Substitutions in a minibinder against a LuxR-family regulator

The target was a bacterial two-component transcriptional regulator of the LuxR family.

Target sequence: MFMKEMSLNSQKSQSSKSETVSKGPSKPIVSPLRILIVDDHAIIRQGLKQILAGEFGLGVFGEANNGTEALEQIWKQSWDVVLLDITMPGKSGLDVLKQIVEAQPNMAVLVLSMHPEDQYAVRVLKTGAAGYITKNTASEEVVNAVKKVLAGGKYVSASLAENLATSLNTPMGKAPHEILSDREYQVMRLIALGKSVKEIAFDLSLSVKTISTYRTRIMEKMKFKTNADIIRYAVHERLVD

Starting binder sequence: DDEDDEDEEEIVARIERRIERRARAAGSTSPQAVLVAAGLVYLNPGGHFSLDLVERAAERLLRRLQ

All structures and outcomes below came from a structure prediction model rather than from measurement, so real binding may differ.

1. The first design changed L to F at position 40, in the binder's second helix. This was predicted to be highly damaging. L40 had rested against target G47, Q50 and I51, whereas with F40 the model could not place the binder reliably. A plausible reading is that leucine fitted closely against this target helix and the broader, stiffer ring did not. The starting sequence remained the working design.

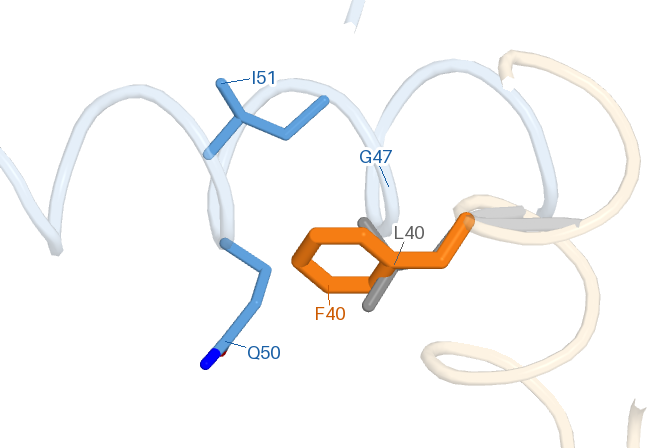
L to F at binder position 40, overlaid on the earlier pose near target G47, Q50 and I51, with the old side chain gray, the new one orange and target residues blue. Dashes in these pictures mark polar contacts in a single prediction; the text follows the consensus of the predictions, so the two can differ.

2. Changing V to Y at position 36, one turn earlier on the same helix, made the binder less likely to bind, by the model. V36 had lain against target Q50, and the tyrosine version had no dependable pose. The site may have had room for only a compact side chain, so valine stayed.

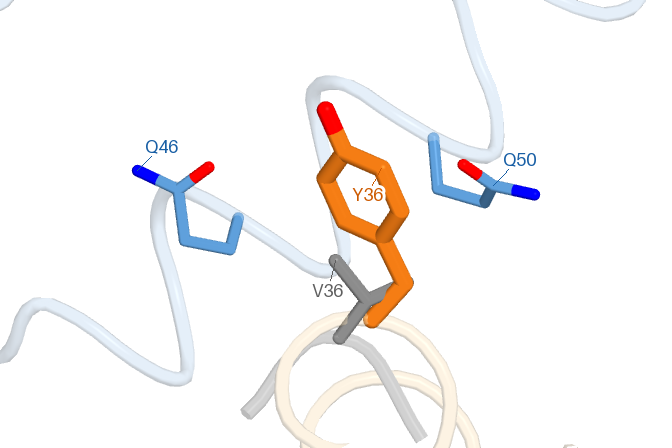
V to Y at binder position 36, with target Q46 and Q50.

3. Next came E to K at position 55, in the binder's third helix, which was expected to reduce affinity. E55 had touched target I43, and with lysine the arrangement of the two chains became uncertain. Both residues have methylene groups that can lie against an isoleucine, so that contact did not explain the result. The charge reversal may have mattered, although E55 had shown no salt bridge to the target. Glutamate was retained.

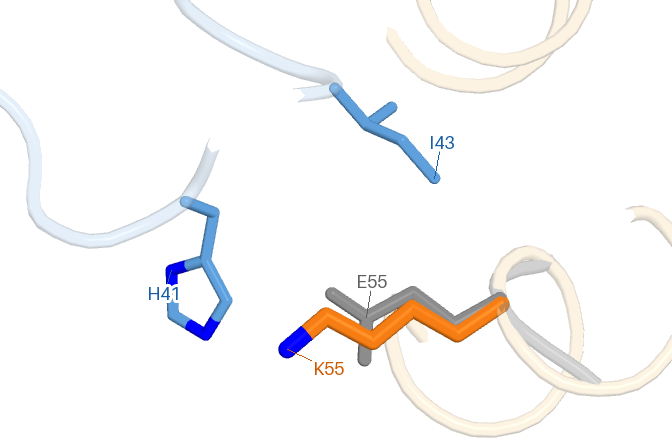
E to K at binder position 55, superimposed on the earlier pose, with target H41 and I43.

4. With Y to F at position 42, in the second helix, the binder was predicted to bind worse. Y42 had sat against target I44 and K135, and the F42 design gave no trustworthy complex. Only the hydroxyl had been removed. Since it had shown no hydrogen bond to the target, the cause was unclear. The working design kept its tyrosine.

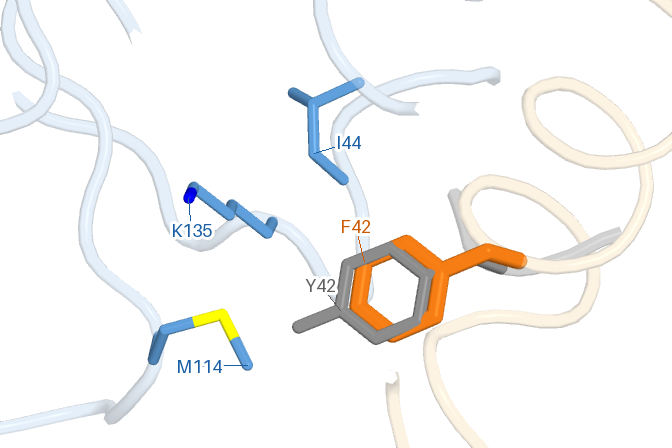
Y to F at binder position 42, with target I44, M114 and K135.

5. This design replaced L with F at position 43, at the end of the second helix. The modelled interface improved greatly. L43 had contacted target I44, G47, L48 and K135, and its backbone had hydrogen bonded to target S139. F43 kept I44, G47 and L48 and also reached I51. The K135 contact and the S139 bonds dropped out, as did the contacts of binder P45 with target T137 and E140. The ring probably filled the hydrophobic patch more completely than leucine, burying enough nonpolar surface to outweigh those losses. This became the working design.

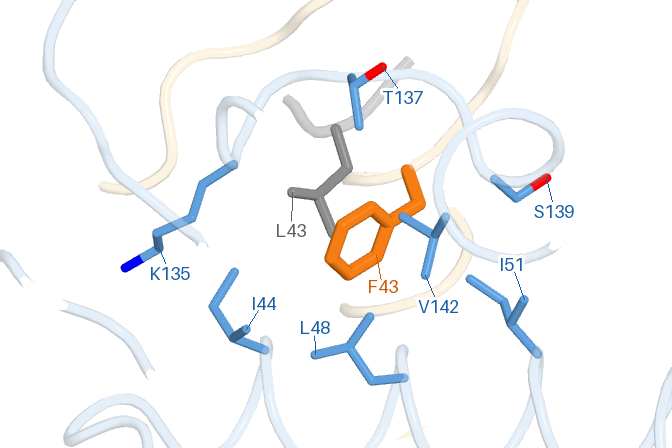
L to F at binder position 43, among target I44, L48, I51, K135, T137, S139 and V142.

6. Substituting V to T at position 36 was predicted to be tolerated, with no clear gain or loss. T36 met target Q50 just as valine had, and binder P45 regained its contact with target E140. Threonine has nearly the shape of valine but carries a hydroxyl. Taken with the tyrosine result, this suggested that size counted for more than polarity beside the glutamine. The substitution was not carried forward.

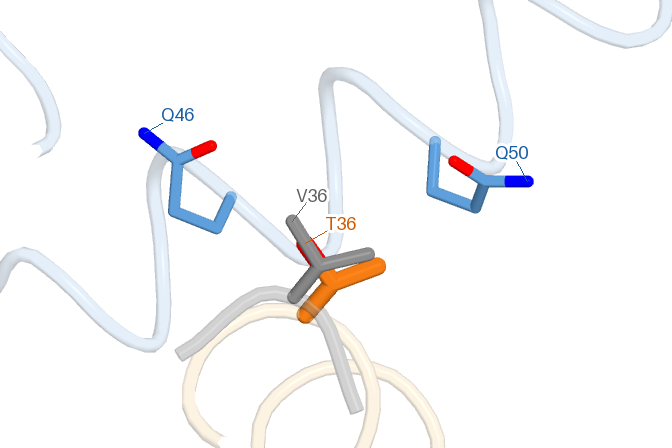
V to T at binder position 36, beside target Q46 and Q50.

7. Four substitutions came together: Y to H at position 42, F to L at position 43, N to D at position 44 and L to Q at position 62. They were expected to reduce affinity sharply, and no reliable pose remained. Y42 had contacted target I44 and K135, and F43 had covered the hydrophobic patch. N44, in the following loop, had no consistent partner, while L62 in the third helix had touched target F2. Returning to L43 presumably gave up the earlier gain, but leucine had supported a pose in the starting design. The three more polar replacements therefore probably contributed, though their shares could not be separated. None of the four was kept.

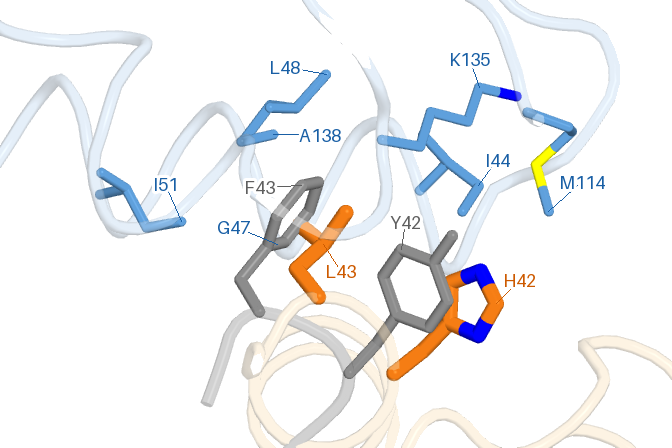
F to L at binder position 43 and Y to H at position 42, with target I44, G47, L48, I51, M114, K135 and A138.

8. On its own, F to N at position 43 left the binder far less likely to bind, by the model. The ring had covered target I44, G47, L48 and I51, and with asparagine the binder found no well-defined placement. A short polar amide would fill little of that patch and find few hydrogen bond partners among its side chains. The predicted order of F, then L, then N was consistent with a need for hydrophobic bulk. F43 stayed.

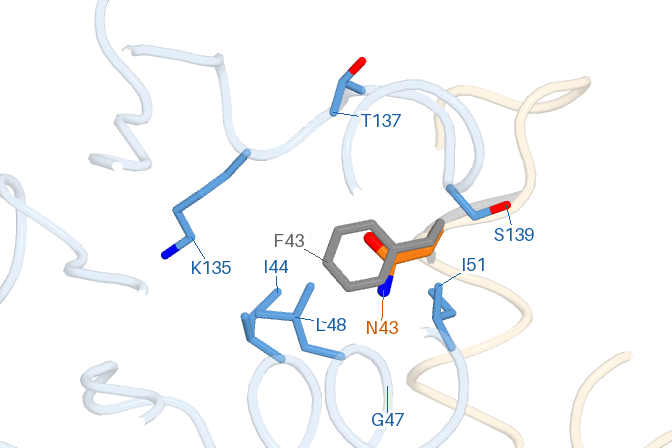
F to N at binder position 43, laid over the earlier pose, with target I44, G47, L48, I51, K135, T137 and S139.

9. The substitution G to S at position 47, in the loop between the binder's second and third helices, was predicted to be advantageous. Neither residue made lasting contact with the target, but nearby binder P45 now lay against target A138. Serine allows fewer backbone conformations than glycine, so it may have steadied the loop in a useful shape. This became the working design, and in its model the backbone of F43 was again hydrogen bonded to that of target S139.

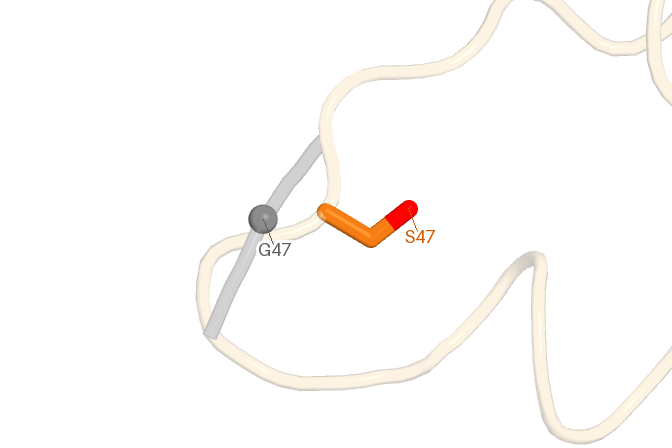
G to S at binder position 47, with no target residue near enough to be drawn.

10. In this new background, Y to F at position 42 caused the modelled interface to deteriorate. Y42 had contacted target I44, K135 and N136, while F42 held only I44, and the binder shifted. Binder L40 lost target I51 and binder P45 lost target A138. F43 picked up A138 and traded its bond to the S139 backbone for a different hydrogen bond to that residue. Tyrosine may have helped hold the ring against the target's K135 and N136 loop in this sequence context. It was kept.

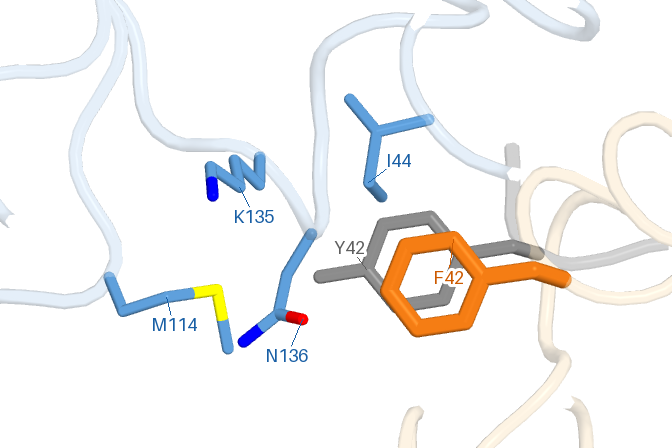
Y to F at binder position 42, with target I44, M114, K135 and N136.

11. This design combined G to L at position 39, F to S at position 43, E to I at position 55 and E to Y at position 59. It was predicted to bind much worse, and the model settled on no convincing complex. G39, in the second helix, had grazed target I43 and G47. F43 had filled the hydrophobic patch, by then including target V142. In the third helix, E55 had contacted target M3 and I43, and E59 had brushed target F2 and M3. Serine at 43 was a likely liability, given the asparagine result, but no single substitution could be blamed. The working design was unchanged.

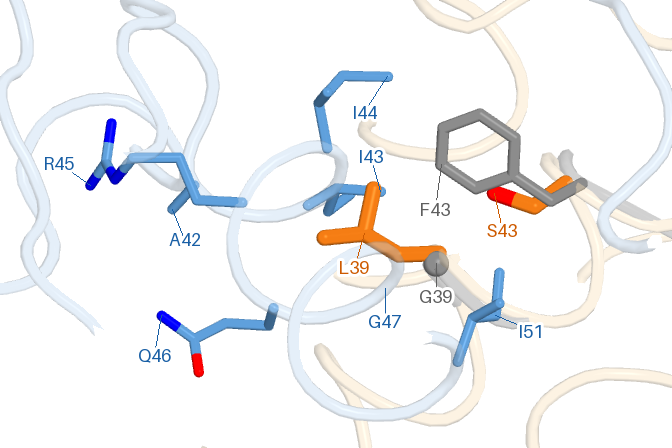
F to S at binder position 43 and G to L at position 39, overlaid on the earlier pose, with target A42, I43, I44, R45, Q46, G47 and I51.

12. Now with S47 present, V to T at position 36 was expected to leave affinity about the same. T36 preserved the contact with target Q50, although the pose moved. Binder L40 lost target I51 and Y42 lost target K135, while F43 gained target A138 and changed its hydrogen bond to target S139. Several of these shifts had also appeared in design 10, so they were evidently a poor guide to the outcome by themselves. Valine remained in the working design.

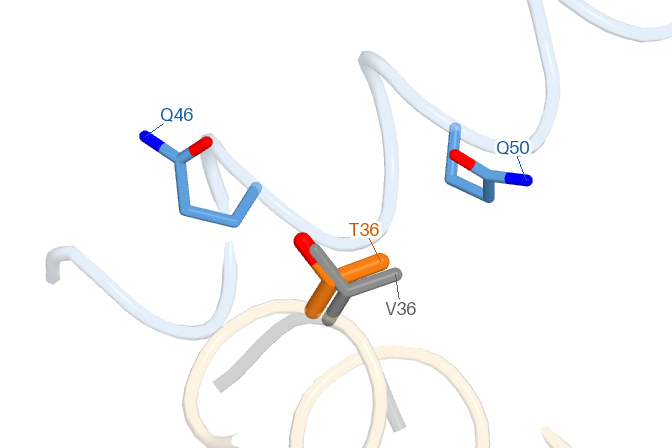
V to T at binder position 36, with target Q46 and Q50.

13. Replacing P with L at position 31, at the start of the second helix, was predicted to be damaging. P31 had only brushed target M6, and leucine found no regular partner. The binder shifted, with L40 losing target I51, P45 losing target A138 and F43 altering its bond to target S139. Proline often suits the first turn of a helix, so the cost may have come from a less well-defined helix start rather than from that faint contact. Proline stayed.

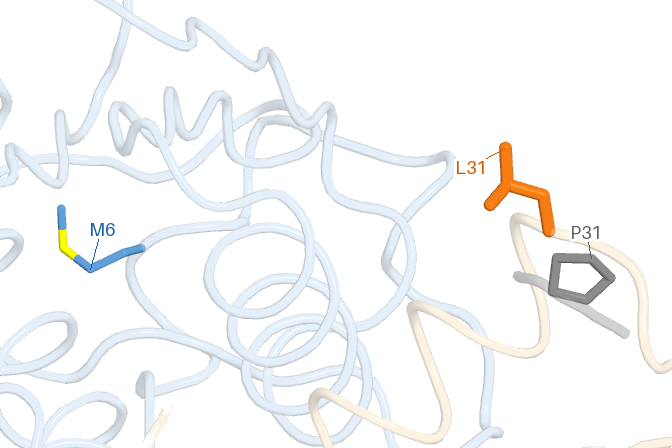
P to L at binder position 31, near target M6.

14. Another design carried A to L at position 23, V to T at position 36, Y to F at position 42 and L to M at position 62. Together they were expected to enhance affinity. Position 23, in the first helix, had no persistent target contact before or after, and M62 gave up the light touch of L62 on target M3. T36 still met target Q50, and this time F42 kept all of tyrosine's partners, target I44, K135 and N136. These contacts did not account for the gain. Alone, T36 had been neutral and F42 unfavorable, so positions 23 and 62 may have helped through the binder's own fold, but neither was tested separately. All four entered the working design.

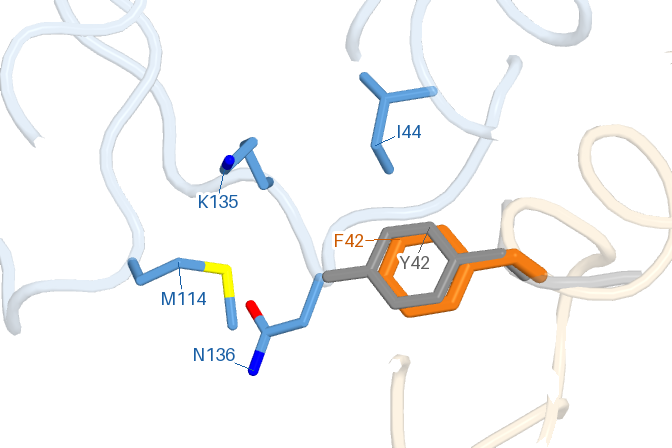
Y to F at binder position 42, alongside target I44, M114, K135 and N136.

15. With G to L at position 39 as the only substitution, the modelled interface deteriorated severely. Glycine had lain just within reach of target I43 and G47, and leucine left the binder without a credible pose. The two helices probably approached too closely here to admit a bulky side chain, which may also have contributed to the result of design 11. Glycine was retained.

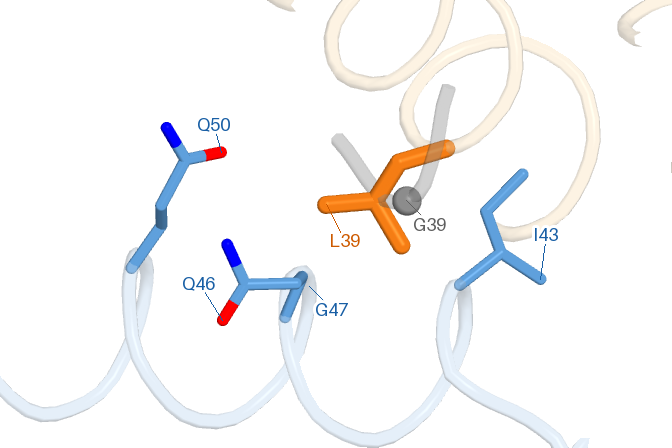
G to L at binder position 39, with target I43, Q46, G47 and Q50.

The best design overall was design 14, which had a confidently modelled interface and was predicted to bind far better than the starting sequence. It carried L23, T36, F42, F43, S47 and M62.

Final binder sequence: DDEDDEDEEEIVARIERRIERRLRAAGSTSPQAVLTAAGLVFFNPGSHFSLDLVERAAERLMRRLQ

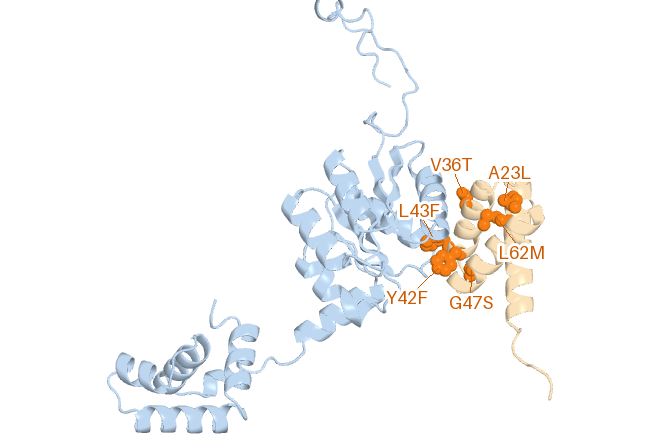
The whole final complex, with the target pale blue, the binder pale orange and the side chains that differ from the start as orange spheres.

For this target, the predictions favored hydrophobic coverage of the helix bearing I43, I44, L48 and I51. The clearest preference was for a large nonpolar ring at binder position 43, seated on target I44, L48 and I51, with its backbone bonded to target S139. Position 42 carried an aromatic ring against target I44, K135 and N136. Tyrosine was the safer choice there, since phenylalanine fared well only alongside other substitutions.

Around that center, the model preferred glycine at binder position 39, leucine at 40 against target Q50 and I51, and a compact valine or threonine at 36 beside target Q50. Binder L35, A38, V54 and E55 surrounded target I43, binder L51 met target H41 and I44, and binder Q32 hydrogen bonded to target Q46, though of these only E55 was varied. Proline at binder position 31 and serine at 47 were also favored, perhaps for shaping the backbone, with binder P45 resting on target A138. The predictions argued against small polar residues at 43, added bulk at 36, 39 or 40, and lysine at 55.